# Fitting an antibody Fv to a ribbon-helix-helix protein

This site poses a problem of mixed chemistry: its helices expose hydrophobic side chains beside acidic and basic ones, and nearby strands add more charge. A binder has to cover the greasy surface while accommodating the polar groups around it. The target is a ribbon-helix-helix domain-containing protein from Planctomycetaceae.

Target sequence: MPQNTLNQYRDDNTREIDLADGSKRSVRMTPLLWEKLEFLQIVEGVTTAELATYALEEMTLQDVTFDRAFRGVVAHLANRWT

Starting Fv: VH: QVQLVQSGAEVKKPGSSVKVSCKASGGTSDIGLLSWVRQAPGQGLEWMGWILASFDATNYAQKFQGRVIITADESSNTAYMELNSLKSEDTAVYYCAKILIEKYSSSQNVTASGLEIWGQGTMVTVSS VL: DIVLTQTPLSLPVSLGDQASISCRSSQSLVNKNGDTQLHWYLQKPGQSPKLLIYKASSRYSGVPDRFSGSGSGTDFTLKISRVEAEDLGVYFCSQSVSTKLYTFGAGTKLELK

Predicted complex (target, then binder):
């Protein structure tokens, strides 16, 4: 059912996101970062697949885990609006 | 369910400003992602901009950039639209409307969709 | 900018008629998630608009099933299978493909002959 809310809180903080190749990947983030992910999708019109693609590039460039790269991408892009 | 109640009609002179309020009430009353749309007498609908209240993020239609200011006060669940440097062409009914946010049940993807809930409208008349 | 062209601008009907209203877009309305972001509203005289159909074909809560939306890409249709008096008013299409600009068609007035 559609709702006019940005975020419905989840207790587990670990959720699956879609990747560009159609596969899924588990990511652990704080509730605040999940809210920022929803925010970015609204204001920038991006998808999780697009953000994951950027995160995969950051993994290679910075030699970090996907989770750390993805959290960094979400935080960095959301902070541009502050 | 959620209702949007707007402030009353206003009569303004050219060159002045107007500030219209929109209060969310009922249900889980929050502002969320809120749009402003106007309709000149006998005319169609014209989108002015939106605010995402939780992040204090705004986006304005190019036509109104520099003249419109959209704000929100989360403590009172009230959004405001201020239009400056009024002209006779700004005579219109001004609506606030909540944007429908859709979540995809099998993913973390969300998108903004249509204008789900509309306020009753506020007539602003600009005349000398 | 995405331009929405509605036809006809006025549609005279008798109660019980089938009605069909067109909205044509200057660009595809398919977003990155594969959804078609074309919406339909009804504005009855003296009232604010109300959402009827979102994403081309999804009926909003409480909207009778005599209303149906169809179309893809750039060409869209709203159909009313049996017009009732409460259906009279102005129908607008709108798009939300880009979150940075919502646009509306000029409207189609559904009125009695």
């Amino acid at each position: 059912m559609p709702q006019n809310t940005l975020n419905q809180y989840r207790d587990d903080n670990t959720r699956e996101i879609d990747l560009a190749d159609g596969s899924k990947r588990s990511v652990r983030m704080t509730p605040l970062l999940w809210e920022k992910l929803e925010f970015l999708q609204i204001v920038e019109g991006v998808t999780t697949a697009e953000l994951a693609t950027y995160a995969l590039e950051e993994m290679t460039l910075q030699d970090v885990t996907f989770d750390r790269a993805f959290r960094g991408v979400v935080a960095h892009l959301a902070n541009r609006w502050t | 369910q959620v209702q949007l109640v707007q402030s009353g009609a206003e009569v303004k002179k050219p060159g002045s400003s107007v500030k219209v309020s929109c209060k969310a009430s009922g249900g889980t009353s929050d502002i969320g992602l809120l749009s402003w749309v106007r309709q000149a007498p006998g005319q169609g609908l014209e989108w002015m901009g939106w605010i995402l209240a939780s992040f204090d993020a705004t986006n304005y239609a190019q036509k109104f950039q520099g003249r419109v200011i959209i704000t929100a006060d989360e403590s009172s669940n009230t959004a405001y639209m201020e239009l400056n440097s009024l002209k006779s062409e700004d005579t219109a009914v001004y609506y606030c409307a909540k944007i429908l946010i859709e979540k995809y049940s099998s993913s973390q993807n969300v998108t903004a969709s249509g204008l789900e809930i509309w306020g009753q409208g506020t007539m602003v008349t600009v005349s000398s | 900018d995405i331009v929405l062209t509605q036809t006809p601008l006025s549609l005279p009907v008798s109660l019980g008629d089938q009605a069909s209203i067109s909205c044509r877009s200057s660009q595809s309305l398919v977003n990155k998630n594969g959804d078609t972001q074309l919406h339909w509203y009804l504005q009855k005289p003296g009232q604010s608009p109300k959402l009827l159909i979102y994403k081309a074909s999804s009926r909003y809560s409480g909207v009778p099933d005599r209303f149906s939306g169809s179309g893809s890409g750039t060409d869209f249709t709203l159909k009313i299978s049996r017009v009732e008096a409460e259906d009279l008013g102005v129908y607008f299409c709108s798009q939300s493909v880009s979150t940075k600009l919502y646009t509306f068609g000029a409207g189609t007035k559904l009125e009695l002959k």

Every structure and binding outcome here is computed, and none is measured. Residues are numbered sequentially along each chain, rather than by an antibody convention.

## 1. Heavy-chain Ile101His

Heavy-chain Ile101, in CDR-H3, rests against target Ile42. With Ile101His, the binder's predicted hold on the target loosens. Histidine only grazes Ile42, and heavy-chain Lys103 now lies near the like-charged target Arg15. The polar ring probably fits this spot less well than isoleucine.

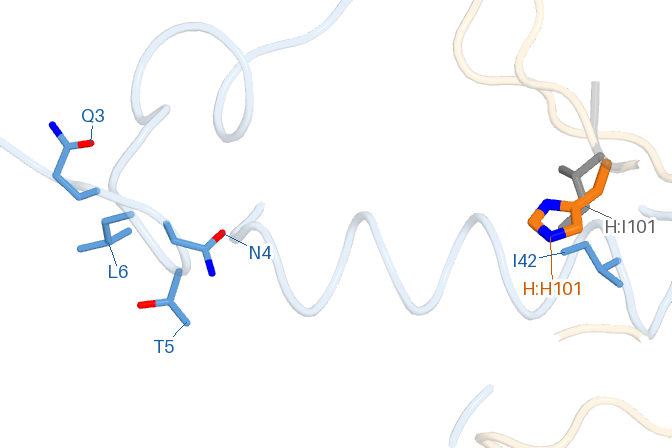
Heavy-chain Ile101His near target Ile42, with the old side chain gray, the new one orange and target residues blue. Here and below, any dashes link polar atoms that lie close in one sampled model; the description keeps to bonds found in a majority of the models.

## 2. Heavy-chain Ala57Gly/Ile99Pro

In CDR-H2, Ala57 touches target Phe39 and Trp81, while Ile99 in CDR-H3 has no lasting contact. The variant is predicted to lower affinity. Neither new residue engages the target, the pose shifts, and heavy-chain Ile101 leaves target Ile42. Either the missing methyl or proline's backbone constraint could be responsible.

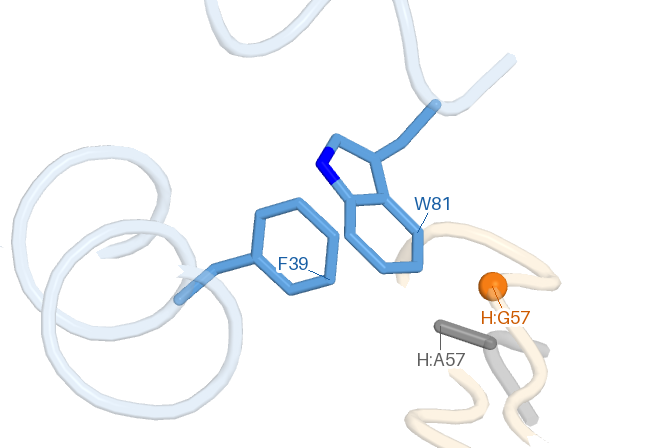
Heavy-chain Ala57Gly with target Phe39 and Trp81.

## 3. Heavy-chain Glu102Asp/Val110Pro

Both lie in CDR-H3. Glu102 has no steady partner; Val110 sits against target Glu38, Gln41 and Ile42, its backbone hydrogen-bonding to Gln41. Relative to the best design so far, the modelled interaction is weaker. Proline keeps the packing but, lacking an amide hydrogen, loses that bond. This may contribute to the shifted pose, although Asp102, still without a partner, cannot be excluded.

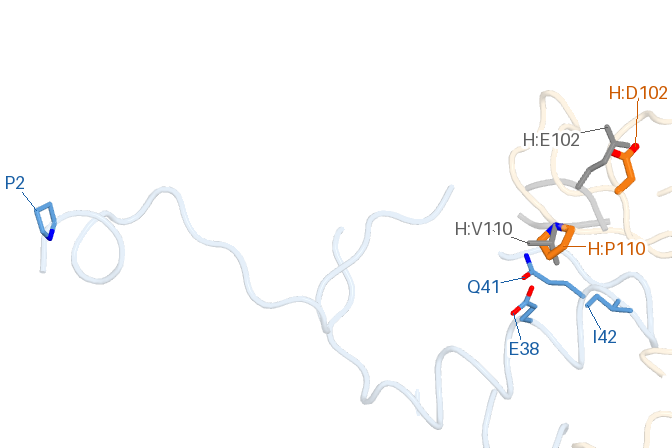
Heavy-chain Glu102Asp/Val110Pro with target Glu38, Gln41 and Ile42.

## 4. Heavy-chain Lys103Arg/Ser106Glu

In CDR-H3, Lys103 forms a salt bridge with target Glu38, and the Ser106 backbone hydrogen-bonds to target Lys24. With these mutations, the predicted hold tightens, and both are carried forward. Arginine keeps the bridge and also lies against Glu38, while Glu106 merely brushes target Glu16 and Lys24. The broad guanidinium group is a plausible contributor, but neither mutation is tested alone.

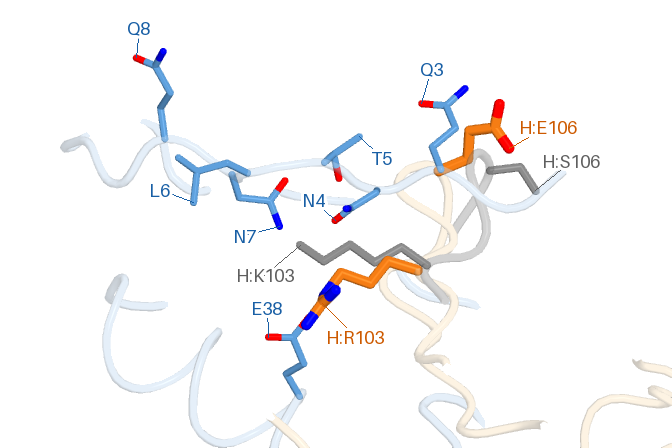
Heavy-chain Lys103Arg/Ser106Glu with target Glu38 and the stretch from Gln3 to Gln8.

## 5. Heavy-chain Gln108Arg

Gln108, in CDR-H3, nestles among target Arg15, Ile17 and Trp34, hydrogen-bonding to Arg15 and, through its backbone, to Gln41. Gln108Arg is predicted to lower affinity sharply. The packing and backbone bond survive, but a positive charge beside Arg15 replaces the side-chain bond, making repulsion the likely cause.

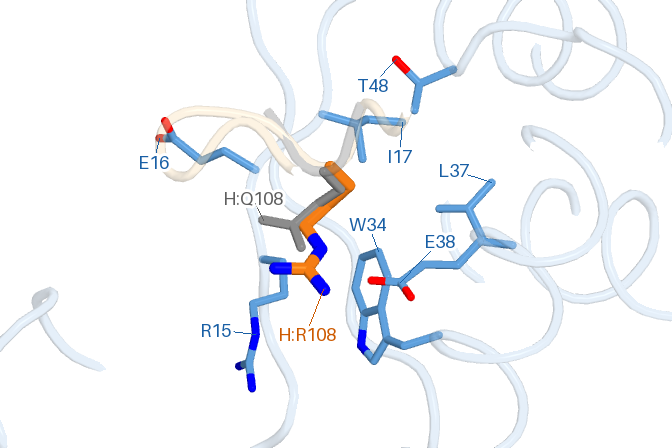
Heavy-chain Gln108Arg with target Arg15, Ile17 and Trp34.

## 6. Heavy-chain Arg103Gln/Gln108Asp

Arg103 pairs with target Glu38, and Gln108 lies among target Arg15, Ile17 and Trp34. Against the best design so far, the computed interaction is much weaker. Gln103 loses hold of the target, and Asp108 only leans on Arg15, forming no salt bridge despite its charge. Losing the Glu38 pairing and placing a carboxylate near hydrophobic residues may both cost.

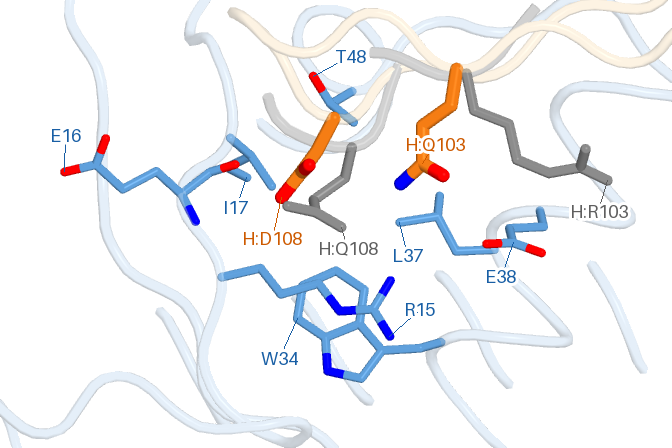
Heavy-chain Arg103Gln/Gln108Asp with target Arg15, Ile17, Trp34 and Glu38.

## 7. Heavy-chain Leu52Tyr/Ser107Thr

Leu52, in CDR-H2, contacts target Phe39; Ser107, in CDR-H3, skims target Asp18 and its surroundings. With this pair, the modelled hold tightens, and both mutations are kept. Tyrosine spans target Phe39, Ile42 and Val43, threonine settles against Asp18, and heavy-chain Trp50 gains target Trp81. Fuller coverage of the hydrophobic patch probably helps, though the credit cannot be divided.

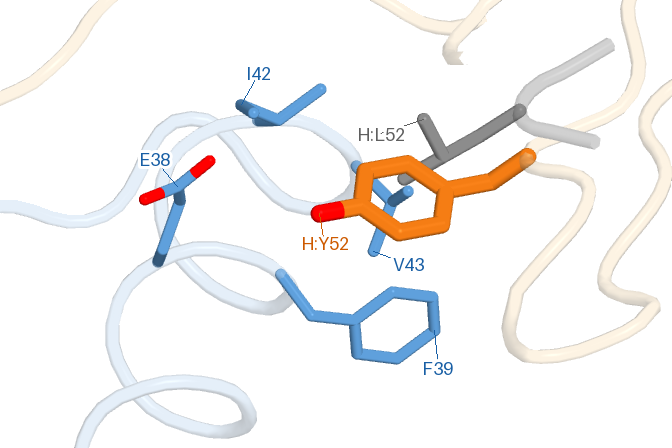
Heavy-chain Leu52Tyr with target Glu38, Phe39, Ile42 and Val43.

## 8. Light-chain Ala56Val

Ala56, in CDR-L2, has no steady target contact. Ala56Val is predicted to leave affinity about the same and is not retained. Valine makes no contact either, so its extra bulk apparently adds nothing.

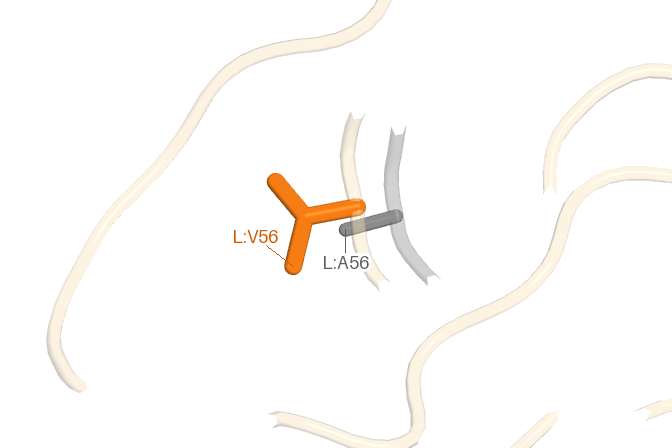
Light-chain Ala56Val, with no target residue close enough to draw.

## 9. Heavy-chain Trp50Phe/Ile101Trp

Trp50, in CDR-H2, covers target Val43 and Trp81, while Ile101 meets target Ile42. Relative to the best design so far, the predicted interaction is weaker. Phe50 keeps Val43 but loses Trp81, and Trp101 still reaches only Ile42. Light-chain Thr99 also loses its hydrogen bond to the target Val43 backbone. The smaller ring may cover too little, or the larger one may crowd its site.

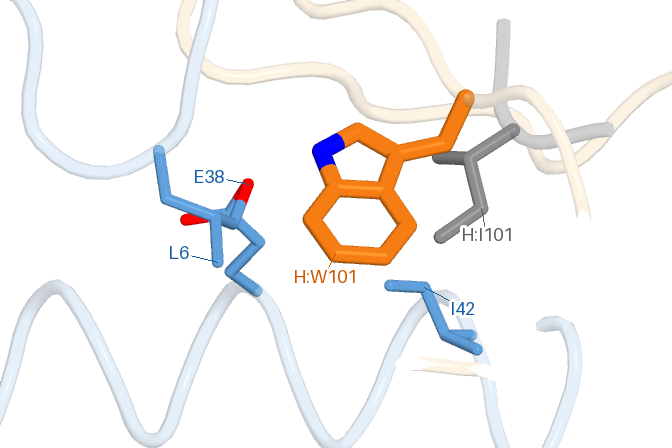
Heavy-chain Ile101Trp with target Leu6, Glu38 and Ile42.

## 10. Heavy-chain Tyr52Asn/Val110Asn

Tyr52 lies across target Phe39, Ile42 and Val43, and Val110 against target Glu38, Gln41 and Ile42. With two asparagines, the computed hold loosens greatly. Asn52 retains only Phe39, and Asn110 only a hydrogen bond to Gln41. Both abandon Ile42, suggesting that small amides cannot replace this nonpolar cover.

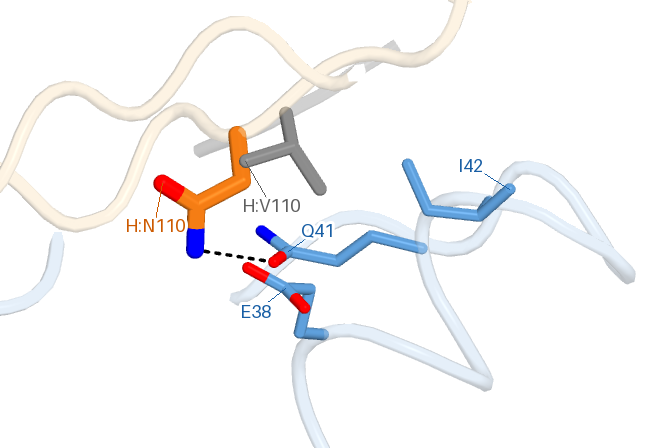
Heavy-chain Val110Asn with target Glu38, Gln41 and Ile42.

## 11. Heavy-chain Gln108Gly/light-chain Lys32Ser

Heavy-chain Gln108 contacts target Arg15, Ile17, Trp34 and Gln41; light-chain Lys32, in CDR-L1, forms a salt bridge with target Glu50. The variant is predicted to roughly preserve affinity and is not adopted. Glycine gives up nearly all those contacts, while serine hydrogen-bonds to Glu50. Heavy-chain Glu106 and Asn109 gain contacts with target Lys24 and Thr47, respectively, which may compensate. Position 108 seems to tolerate an empty space better than a charge.

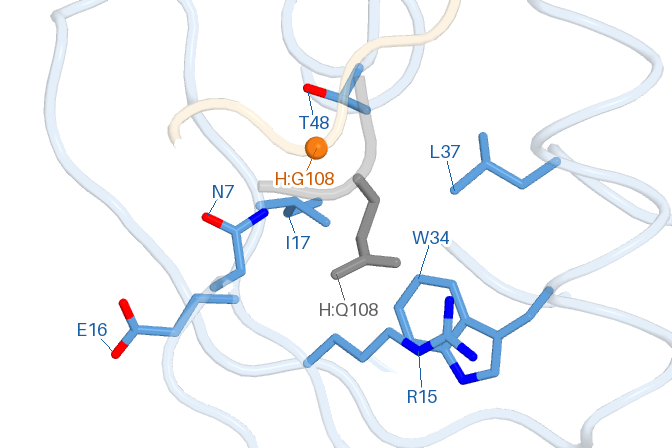
Heavy-chain Gln108Gly with target Arg15, Ile17 and Trp34.

## 12. Heavy-chain Leu115Met

Leu115, in CDR-H3, has no lasting target contact. Compared with the best design so far, Leu115Met makes the modelled interaction stronger and is carried forward. Methionine does not engage the target either, so the contacts leave this gain unexplained.

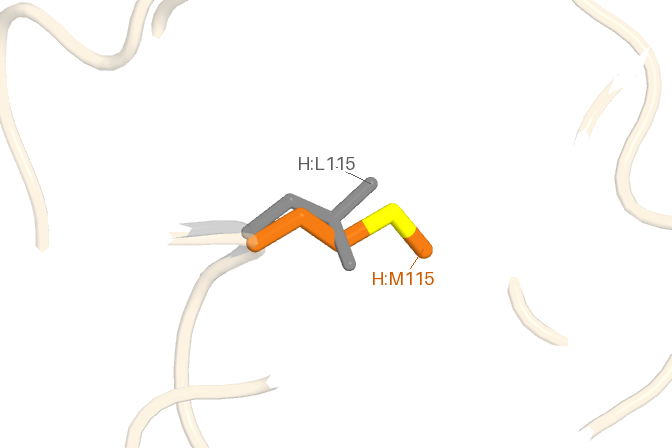
Heavy-chain Leu115Met, with no target residue within drawing range.

## 13. Heavy-chain Trp50Gly/light-chain Lys32Val

Heavy-chain Trp50 rests on target Val43 and Trp81, and light-chain Lys32 pairs with target Glu50. With these mutations, the predicted hold loosens markedly. Glycine makes no steady contact, and valine touches target Thr47 instead of Glu50. A new salt bridge from light-chain Lys100 to target Glu44 apparently cannot offset losing both the aromatic cover and Glu50's partner.

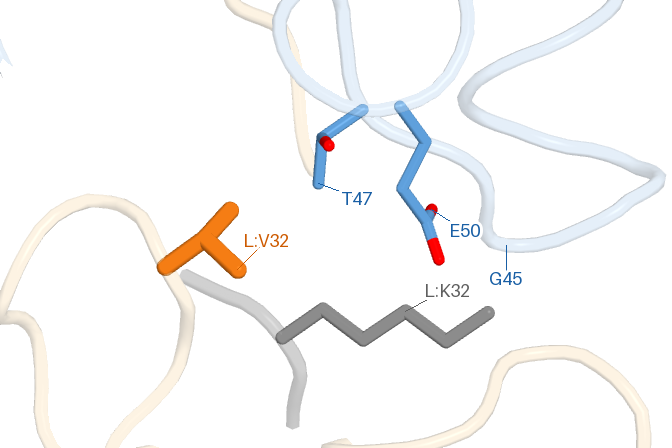
Light-chain Lys32Val with target Gly45, Thr47 and Glu50.

## 14. Heavy-chain Leu33Phe/Tyr52Glu

Leu33, in CDR-H1, just grazes target Ile42, while Tyr52 covers target Phe39, Ile42 and Val43. The variant is computed to lower affinity. Phe33 now presses on Ile42, but Glu52 keeps only Phe39 and Val43. A carboxylate on this hydrophobic patch is the likelier liability, though phenylalanine's own effect is unknown.

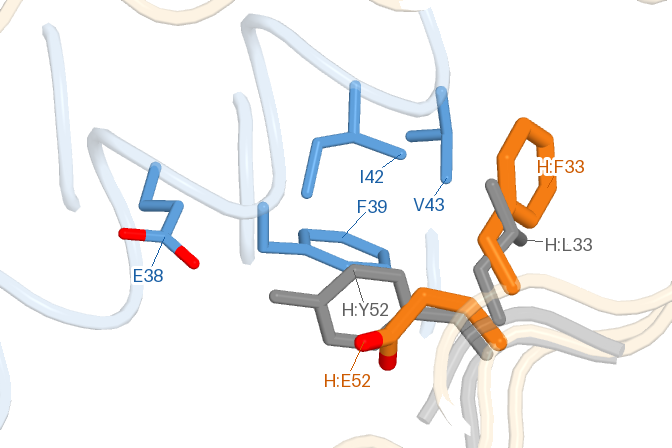
Heavy-chain Leu33Phe/Tyr52Glu with target Glu38, Phe39, Ile42 and Val43.

## 15. Heavy-chain Ile101Gln/Val110Glu

Both old residues contact target Ile42, and Val110 also meets target Glu38 and Gln41. Relative to the best design so far, the predicted interaction is weaker. Gln101 still reaches Ile42, but Glu110 hardly touches the target, and the pose shifts, parting heavy-chain Gln108 from target Arg15. An acid beside Glu38 and Ile42 is plausibly a poor fit.

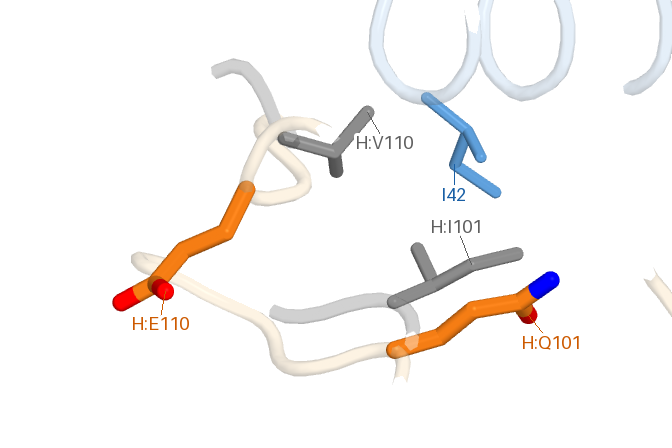
Heavy-chain Ile101Gln/Val110Glu with target Ile42, the old binder laid onto the new pose.

## What the predictions favor

Design 12 is the best overall, carrying heavy-chain Leu52Tyr/Lys103Arg/Ser106Glu/Ser107Thr/Leu115Met. Its interface is modelled with confidence, and its predicted binding is far stronger than the starting design's.

Final Fv: VH: QVQLVQSGAEVKKPGSSVKVSCKASGGTSDIGLLSWVRQAPGQGLEWMGWIYASFDATNYAQKFQGRVIITADESSNTAYMELNSLKSEDTAVYYCAKILIERYSETQNVTASGMEIWGQGTMVTVSS VL: DIVLTQTPLSLPVSLGDQASISCRSSQSLVNKNGDTQLHWYLQKPGQSPKLLIYKASSRYSGVPDRFSGSGSGTDFTLKISRVEAEDLGVYFCSQSVSTKLYTFGAGTKLELK

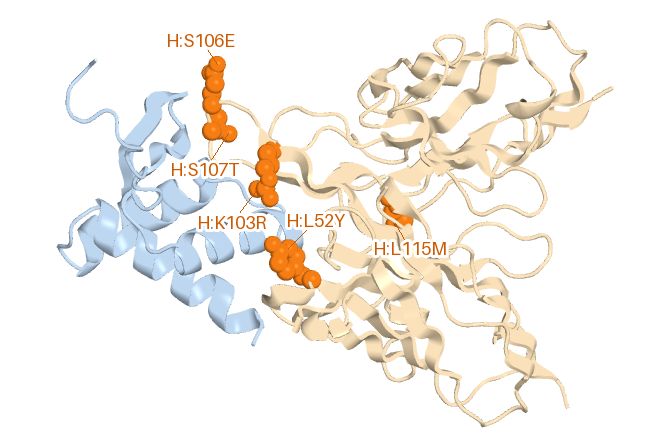
The final complex, with the target pale blue, the binder pale orange and side chains that differ from the start as orange spheres.

The predictions favor broad hydrophobic cover of target Phe39, Ile42, Val43 and Trp81. That comes from aromatics at heavy-chain 50, 52 and 55, with small Ala57 alongside and branched aliphatics at 101 and 110. Around this patch, they favor a cation at heavy-chain 103 for target Glu38, a hydrogen-bond donor at light-chain 32 for target Glu50, and neutral heavy-chain 108 beside target Arg15. The best design also keeps hydrogen bonds from heavy-chain Asn109 to target Thr48 and from the Val110 backbone to target Gln41, along with the unexplained Met115.

They disfavor charge at heavy-chain 108, smaller side chains at 50, small polar or acidic ones at 52, and polar residues at 101 or 110, as well as proline at 110. Most of these preferences rest on paired mutations, so their individual weights remain uncertain.